Reading a Binder Interface, Edit by Edit

The target is a putative 3-methyladenine DNA glycosylase from Armatimonadota, a member of a family known for removing damaged bases from DNA. The binder is an 89-residue helical minibinder. Every structure and outcome below is computed, not measured, so whether any of these designs really binds is unknown.

Target sequence: MDGEELRKRLTLLPVEESAAMLLGARLVTPVGSCQIVEVEAYSGSQDPGSHAFRGETPRNRAMFGPSGHLYTYFVYGSSWMLNLTAGPAGVPAAILIRAAIPLDNLDAVRLNRPRAKSIRDLANGPGKICAAYGIGAAEYGLDALDPDSRVHILPDKQAREVIATPRIGLAVGKGHETPWRFVDAGAAQWASRRSLP

Starting binder sequence: DESERRRLFESFTPQELFLLPDNIEFLKERLEDVREGPPSPENDAEIRRLESLIEQIREDAPVIIDRMRARGEISDESAEDLRREFSRR

Here is the predicted structure of the unmutated complex.
Amino acid sequence: MDGEELRKRLTLLPVEESAAMLLGARLVTPVGSCQIVEVEAYSGSQDPGSHAFRGETPRNRAMFGPSGHLYTYFVYGSSWMLNLTAGPAGVPAAILIRAAIPLDNLDAVRLNRPRAKSIRDLANGPGKICAAYGIGAAEYGLDALDPDSRVHILPDKQAREVIATPRIGLAVGKGHETPWRFVDAGAAQWASRRSLP
Amino acid sequence: DESERRRLFESFTPQELFLLPDNIEFLKERLEDVREGPPSPENDAEIRRLESLIEQIREDAPVIIDRMRARGEISDESAEDLRREFSRR
Repeated sequence: MDGEELRKRLTLLPVEESAAMLLGARLVTPVGSCQIVEVEAYSGSQDPGSHAFRGETPRNRAMFGPSGHLYTYFVYGSSWMLNLTAGPAGVPAAILIRAAIPLDNLDAVRLNRPRAKSIRDLANGPGKICAAYGIGAAEYGLDALDPDSRVHILPDKQAREVIATPRIGLAVGKGHETPWRFVDAGAAQWASRRSLP
Repeated sequence: DESERRRLFESFTPQELFLLPDNIEFLKERLEDVREGPPSPENDAEIRRLESLIEQIREDAPVIIDRMRARGEISDESAEDLRREFSRR
């Protein structure tokens, strides 16, 4: 599967189906590359957990745009979150990248994460990925499926065995019975730590 | 700035709320790392900053959760699960 085919699927499929296709894909940045192992899906106005639930704002405008673009935001004084947009333009959806395996240039990645205790600890959380790879406000809106973008995603050609669970922080009983968090089963030890059920 | 904090707090979304546990975990790991490093004025200031931010989030989260529950933006079950997370230290 190439980037054009991935964009088509991100646009046409429900976000919970297209999100799992990011597992095993390579996130390429100027700092280095990493393999995506955990994601979470967010749909639009029907998903109370989504930024788009109350409609479009300047912050979430990317969710309403074309699929395959980066959507970044800073959470309450703490860290940046990296998302890939999904759904057709006008239909908001996003896929949060929650954990990744660093693949190369580890000395540079460690400089951005100087107190990480192990390679596993470099990028096994959504804030950790952004810290490790220098992702923030400047990456907002980049076309992540254009290999000329300085931050882009190279699709995986292999099917991955997927562990599908409810999103972190959602309780059973409000549409969350549909799994929205996806982990590459063959790389589950690289997934984020869970501090909430 | 208290005014900026209050405005950000009032604009909070459920998506951001559900990320706070990950963010607190990230902040706690950084706090532990700075505490294990050599003493310095810079590290002492960072420890105080991180401790203050973690406490601020712990204080604000129950208020945000209760507001979102009251508005129907999150389920009662989700609100209870999140409140349990922020009642731990």

In the starting model, the binder's helix 2 does most of the work. Gln15 and Glu16 sit near the target's Tyr42, Gly49, His51 and Arg59, Phe18 meets Gly169 and Leu170, and Phe26 lies over Gly127 and Lys128. Leu8, Phe12, Leu20 and Ile57 gather around the target's Tyr76. Each mutant below is compared with the parent, meaning the best design so far, and its edits are carried forward only if it replaces that parent.

1. What happens when helix 2 takes p.Pro14Gly, p.Gln15Arg and p.Phe26Trp together? In the parent, Pro14 touches the target's Pro48 and Gly49, Gln15 hydrogen-bonds to Gly49, His51 and Tyr73, and Phe26 covers Ser79, Gly127, Lys128 and Ala131. Predicted binding is far weaker, and the parent stays. The model finds no placement it can trust, so there are no new contacts to read and no single edit to blame.

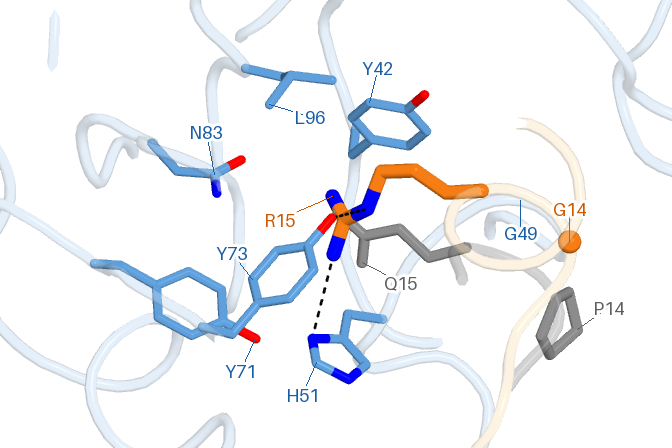
p.Pro14Gly and p.Gln15Arg near the target's Tyr42, Gly49, His51 and Tyr73, with old side chains gray, new ones orange and target residues blue. Only one of the repeated predictions is pictured each time, with dashes for its possible hydrogen bonds; the discussion ignores those that don't recur across predictions.

2. Does charge matter at the far end of helix 2? The mutant carries p.Arg30His and p.Glu36Arg, and neither original residue has a steady contact with the target. Predicted affinity stays about level, so the parent is kept. His30 still touches nothing steadily, while Arg36 comes near the target's Lys117, another positive charge. That pairing should be unfavorable, but any cost is too small to show.

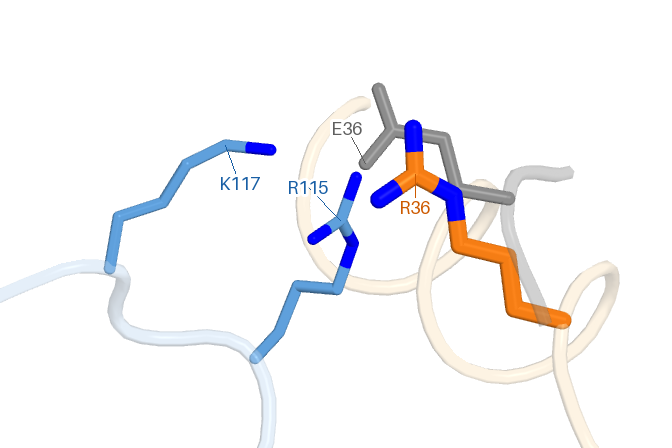
p.Glu36Arg, with the target's Arg115 and Lys117.

3. Can the outer helices tolerate p.Arg5Lys, p.Leu8Ile and p.Leu82Ser? Of the three original residues, only Leu8, on helix 1, meets the target, at Tyr76. The modelled interface is essentially unchanged, and the parent stays. Ile8 has only a slight contact with Tyr76, and the binder's Phe26 gains one with Arg113. Lys5 and Ser82 remain without steady contacts, which probably explains why they matter little.

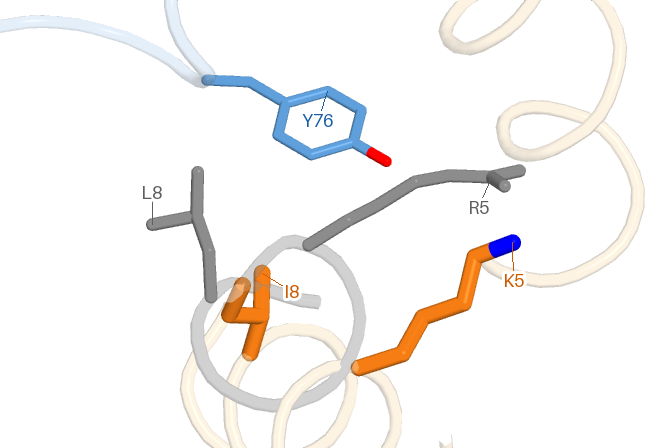
p.Leu8Ile and p.Arg5Lys, with the target's Tyr76.

4. Does the shape of a nonpolar side chain count on helix 3? The only edit is p.Leu53Ile, at a residue resting against the target's Gly77. Predicted binding shows no real change, and the parent is retained. Ile53 keeps the Gly77 contact, as might be expected when two nonpolar side chains of similar size trade places.

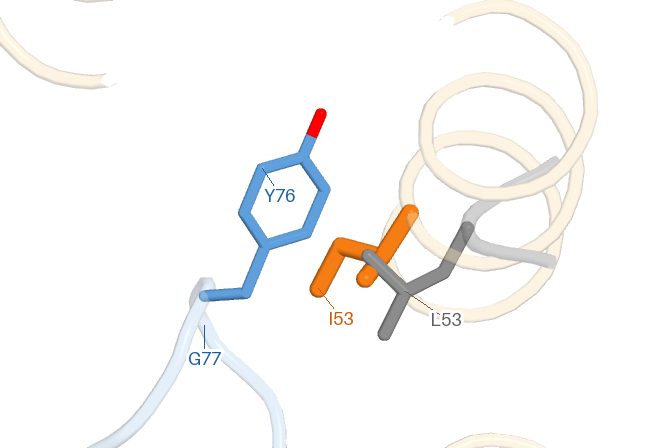
p.Leu53Ile, with the target's Tyr76 and Gly77.

5. What if the large aromatic ring on helix 2 is replaced by something smaller? The mutant has p.Phe26Leu alone, and Phe26 covers the target's Ser79, Gly127, Lys128 and Ala131. Predicted affinity rises by a large margin, and this mutant becomes the parent. Leu26 keeps Gly127 and Lys128 but gives up Ser79 and Ala131, while the neighboring Asn23 trades its hydrogen bond with Ser79 for simple contact. A smaller nonpolar side chain may fit better here, though the contact list alone would not have foretold so large a gain.

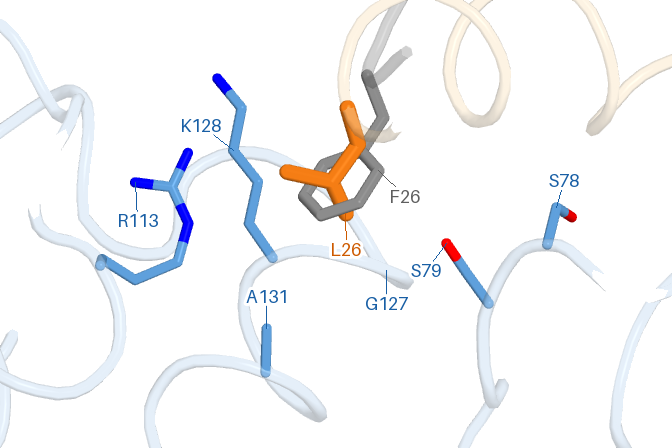
p.Phe26Leu, with the target's Ser79, Arg113, Gly127, Lys128 and Ala131.

6. Can the middle of helix 2 be rebuilt with p.Glu16Asp, p.Phe18Tyr and p.Leu19Phe? Glu16 forms a salt bridge with the target's Arg59 and touches His51 and Val75, Phe18 meets Gly169, and Leu19 meets Tyr73 and Met81. The modelled interface deteriorates, and the parent stays. Yet Asp16 keeps the salt bridge and gains hydrogen bonds to His51 and Tyr73, Tyr18 bonds to the backbone of Gly169, and Phe19 reaches more residues. Apart from a lost contact between the binder's Asp33 and Arg115, the contacts do not explain the result.

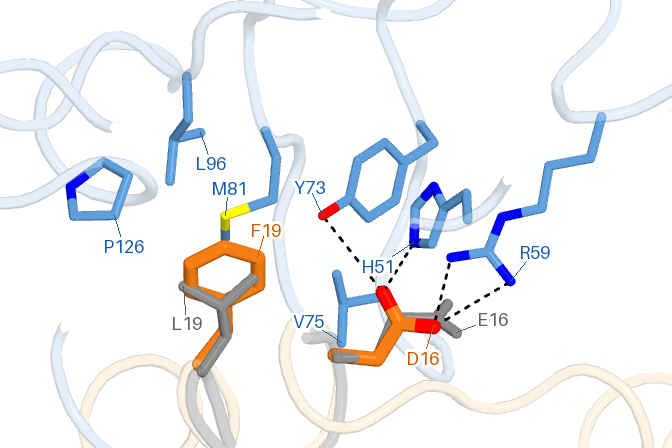
p.Glu16Asp and p.Leu19Phe, with the target's His51, Arg59, Tyr73, Val75 and Met81.

7. How does the interface respond to three smaller side chains, p.Phe12Val, p.Gln15Ser and p.Phe18Val? Phe12 touches the target's Tyr76, Gln15 touches Tyr42 and hydrogen-bonds to Tyr73, and Phe18 touches Gly169. Predicted binding is stronger, and all three edits are carried forward. Val12 keeps Tyr76, Ser15 keeps Tyr42 and bonds to the backbone of Gly49, and Val18 meets both Gly169 and Leu170. Smaller side chains may suit this surface, but the three cannot be credited separately.

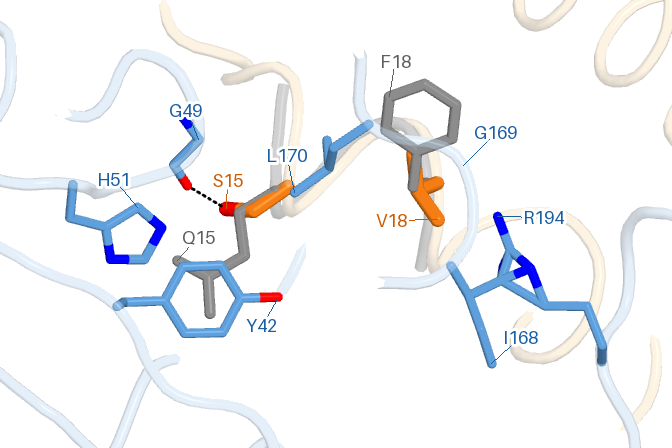
p.Gln15Ser and p.Phe18Val, with the target's Tyr42, Gly49, Gly169 and Leu170.

8. What do p.Pro14Asp, p.Glu16Val and p.Leu27Asp do in combination? Pro14 lightly touches the target's Pro48 and Leu170, Glu16 pairs with Arg59, and Leu27 rests on Ser78. Predicted affinity falls sharply, and the parent stays. Asp14 and Asp27 do form hydrogen bonds, to the backbone of Leu170 and to Ser78, but the binder shifts and several contacts disappear. Val16 has no charge to offer Arg59, a likely part of the loss.

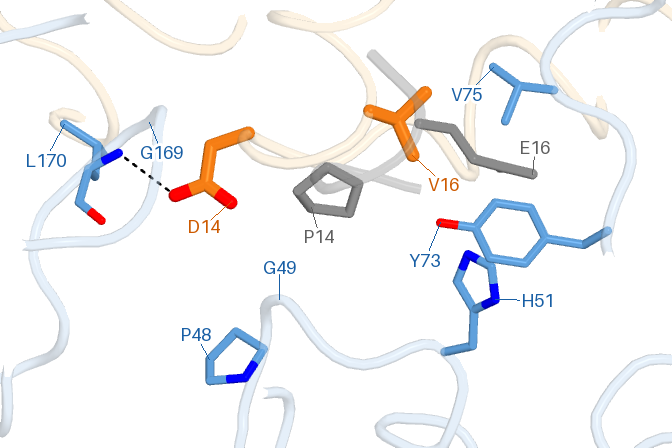
p.Pro14Asp and p.Glu16Val, with the target's Pro48, Gly49, His51, Val75 and Leu170.

9. What does p.Pro14Asp do on its own? Pro14 starts helix 2 and has only light contact with the target's Pro48 and Leu170. Predicted binding is weaker, so the parent stays. Asp14 makes similarly light contact with Pro48, Gly49, Leu170 and Ala171, while the binder's Thr13 loses His51. The new charge finds no opposite partner on the target, which may be part of the reason.

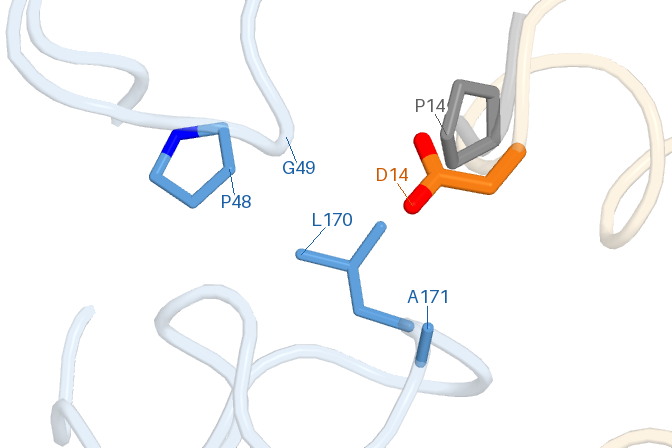
p.Pro14Asp, with the target's Pro48, Gly49, Leu170 and Ala171.

10. Is the negative charge at position 33 needed? The single edit is p.Asp33Ser, on helix 2, where Asp33 lies against the target's Arg115. The modelled interface worsens, and the parent is kept. Ser33 has no steady contact, the binder shifts, and Ser15 loses both Tyr42 and its bond to Gly49. Losing a negative charge beside an arginine is a plausible cause.

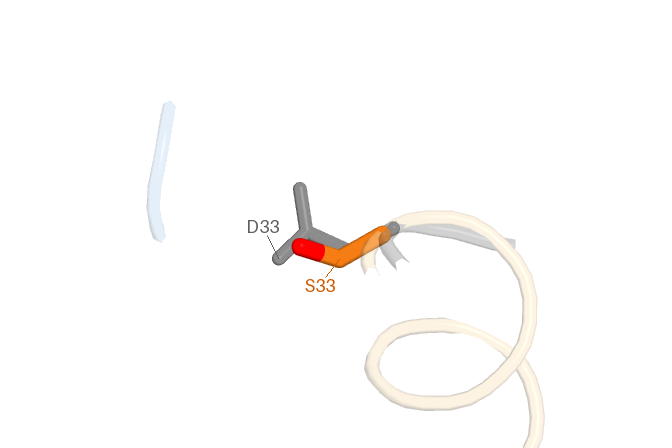
p.Asp33Ser, with the old binder laid onto the new pose and no target residue close enough to be drawn.

11. Does the length of an acidic side chain matter at position 36? The edit is p.Glu36Asp, and in the current parent Glu36 forms a salt bridge with the target's Arg115. Predicted affinity barely moves, and the parent stays. Asp36 forms the same salt bridge, so the shorter acid appears to serve equally well.

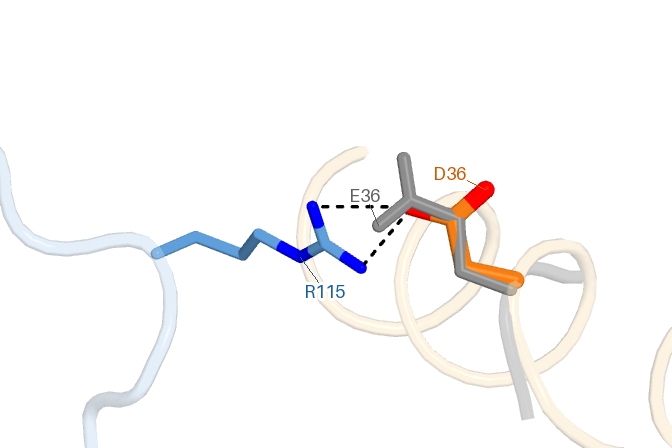
p.Glu36Asp, with the target's Arg115.

12. What follows from p.Glu32Ala on helix 2 and p.Gln56Met on helix 3? Glu32 touches the target's Arg115, and Gln56 just reaches Tyr76. The modelled interface improves, and both edits join the parent. Ala32 still touches Arg115, Met56 now rests firmly against Tyr76, and Asp22 gains contact with Arg194. Nonpolar methionine is a sensible neighbor for an aromatic ring, but the two edits are not separated.

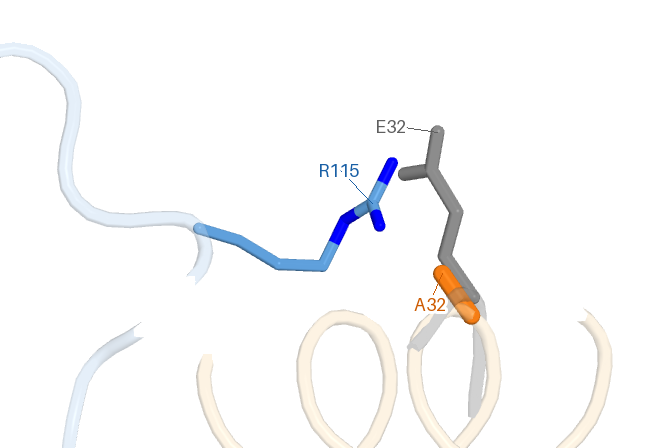
p.Glu32Ala, with the target's Arg115.

13. Can p.Asn23Ser and p.Arg89His be accepted together? Asn23 hydrogen-bonds to the target's Ser78 and also touches Ser79, while Arg89 sits near Arg194, like charge facing like. Predicted binding weakens, and the parent stays. Ser23 bonds to Ser79 instead, His89 touches nothing steadily, and Asp22 loses Arg194. Serine's smaller size may leave this patch less well covered.

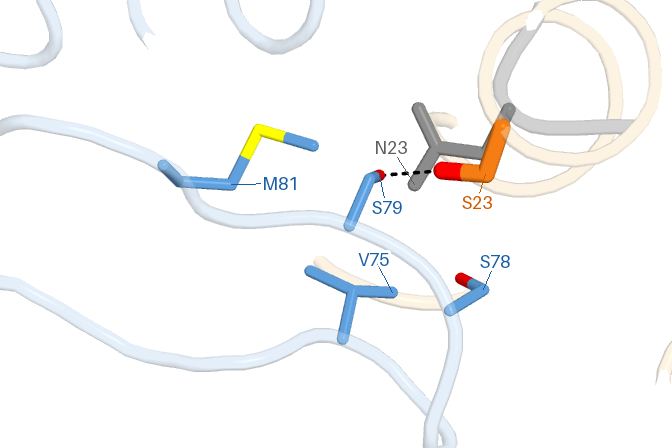
p.Asn23Ser, with the target's Val75, Ser78, Ser79 and Met81.

14. How does the arginine-rich edge of the target receive p.Glu29Phe and p.Ala32Ser? Glu29 forms a salt bridge with Arg113 and touches Arg115, though it also sits near the like-charged Asp121; Ala32 touches Arg115. Predicted affinity drops steeply, and the parent stays. Phe29 keeps only Arg115, and Ser32 hardly reaches it. The lost salt bridge is a likely contributor.

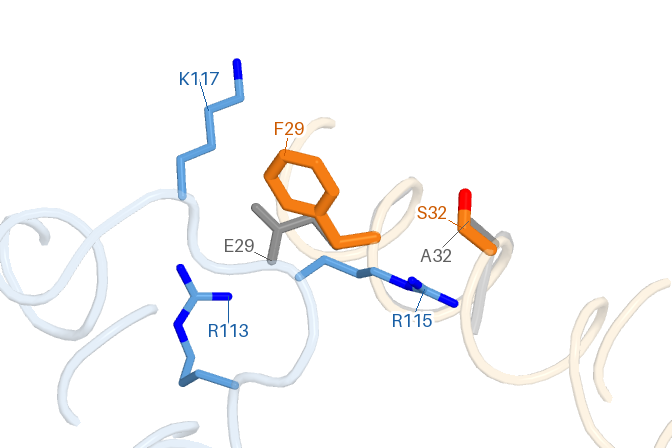
p.Glu29Phe and p.Ala32Ser, with the target's Arg113, Arg115 and Lys117.

15. What do p.Asp33Glu, p.Asp60Gln and p.Arg89His do together? Asp33 lightly touches the target's Pro114 and Arg115, Asp60 hydrogen-bonds to Tyr76, and Arg89 lies near Arg194. Predicted binding is much weaker, and the parent stays. None of the three new residues has a steady contact, and the binder shifts. The lost Tyr76 bond may contribute, but no edit is isolated.

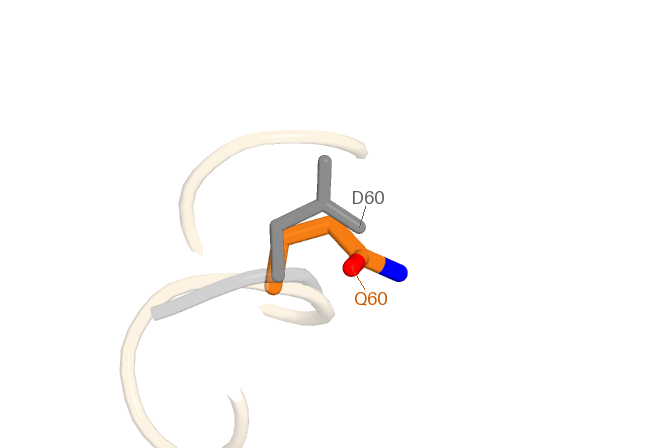
p.Asp60Gln, with the old binder laid onto the new pose and no target residue close enough to be drawn.

16. Would more nonpolar surface help, through p.Leu19Ile and p.Asp22Leu? Leu19 touches the target's Met81, and Asp22 touches Arg194. The modelled interface deteriorates, and the parent stays. Ile19 keeps Met81, but Leu22 only grazes Arg98 and Pro126. Replacing an acid near arginines with an uncharged side chain is a reasonable suspect.

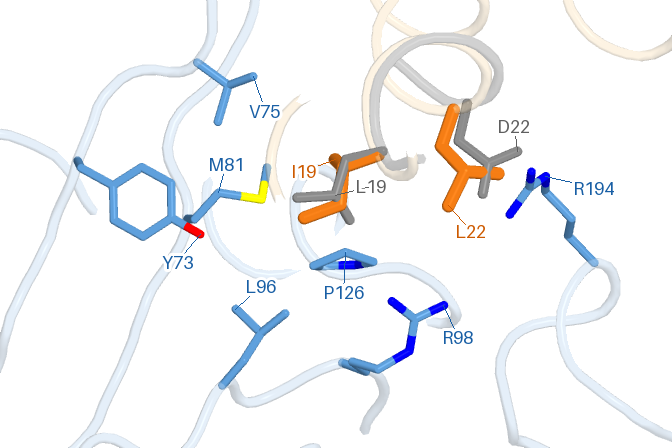
p.Leu19Ile and p.Asp22Leu, with the target's Met81, Arg98, Pro126 and Arg194.

17. What happens with p.Pro21His, p.Ala32Glu and p.Glu85Gln? Pro21 lightly touches the target's Arg194, Ala32 touches Arg115, and Glu85, on helix 4, forms a salt bridge with Arg194. Predicted affinity falls heavily, and the parent stays. His21 and Gln85 have no steady contacts, while Glu32 bonds to Arg115 through its own backbone. Neutral glutamine cannot replace the lost salt bridge, which probably hurts.

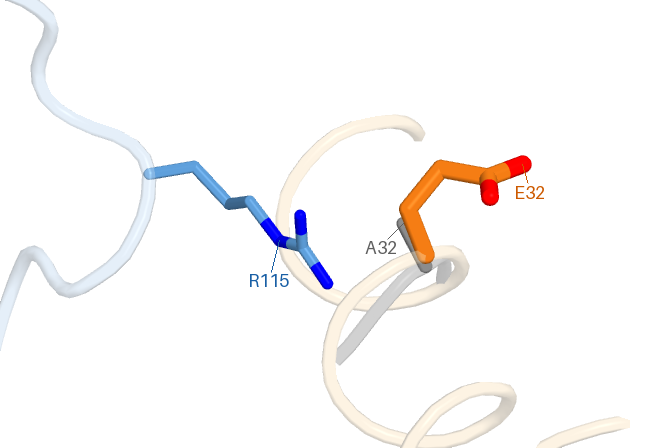
p.Ala32Glu, with the target's Arg115.

18. Can p.Leu8Phe and p.Glu16Leu strengthen the nonpolar contacts? Leu8 rests on the target's Tyr76, and Glu16 pairs with Arg59 while also hydrogen-bonding to His51. Predicted binding is far weaker, and the parent stays. Phe8 keeps Tyr76 and Leu16 touches Val75 and Tyr76, but the binder shifts and the bonds to Arg59 and His51 are gone. Losing that charge pair is the likeliest reason.

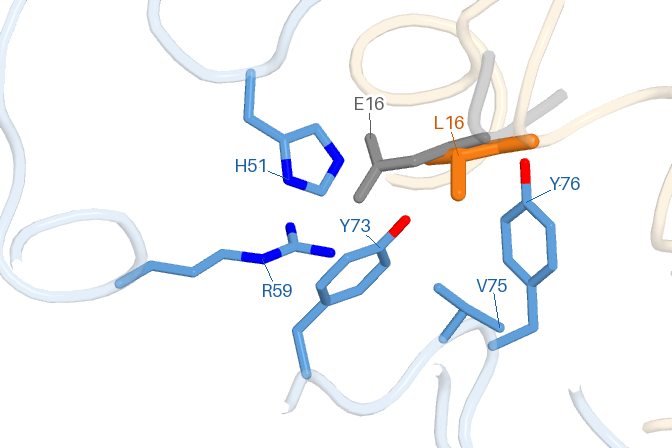
p.Glu16Leu, with the target's His51, Arg59, Tyr73, Val75 and Tyr76.

The best design is therefore the mutant from paragraph 12. It carries p.Phe12Val, p.Gln15Ser, p.Phe18Val, p.Phe26Leu, p.Glu32Ala and p.Gln56Met, and its predicted binding is far stronger than the starting design's.

Final binder sequence: DESERRRLFESVTPSELVLLPDNIELLKERLADVREGPPSPENDAEIRRLESLIEMIREDAPVIIDRMRARGEISDESAEDLRREFSRR

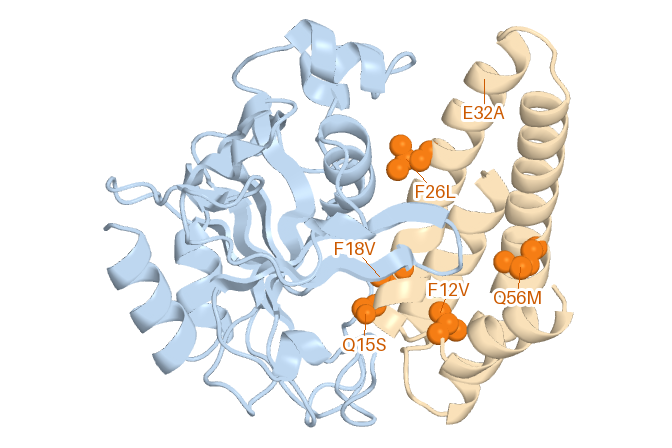
The whole final complex, with the target pale blue, the binder pale orange and the side chains that differ from the start shown as orange spheres.

What does this target want from a binder? The predictions favor a helix 2 with modest nonpolar side chains and well-placed acids. Position 26 gives the clearest lesson: leucine alone brings a large predicted gain over phenylalanine. Valine at 12 and 18 and serine at 15 belong to a favorable set, but their separate shares are unknown. Around the target's Tyr76, the final design uses nonpolar residues at 8, 12, 20, 56, 57 and 64, plus Asp60.

The target's arginines call for negative charge. Glu16 faces Arg59, Glu29 faces Arg113, Glu36 faces Arg115, and Asp22 and Glu85 face Arg194. Uncharged replacements at 16, 22, 29 and 85 all appear in weaker mutants, though always beside other edits. Asp33 has firmer support, since serine alone weakens predicted binding there. Acid is not welcome everywhere, however: Ala32 belongs to a favorable pair, and aspartate alone at 14 is unfavorable, so proline is the better choice there.

Some positions are forgiving: isoleucine replaces Leu53, and aspartate replaces Glu36, with little predicted change. The main things to avoid are bulk at 26, a charge at 14, and trading the acids that face arginines for nonpolar side chains. A longer contact list is no guarantee either, as the mutant in paragraph 6 shows.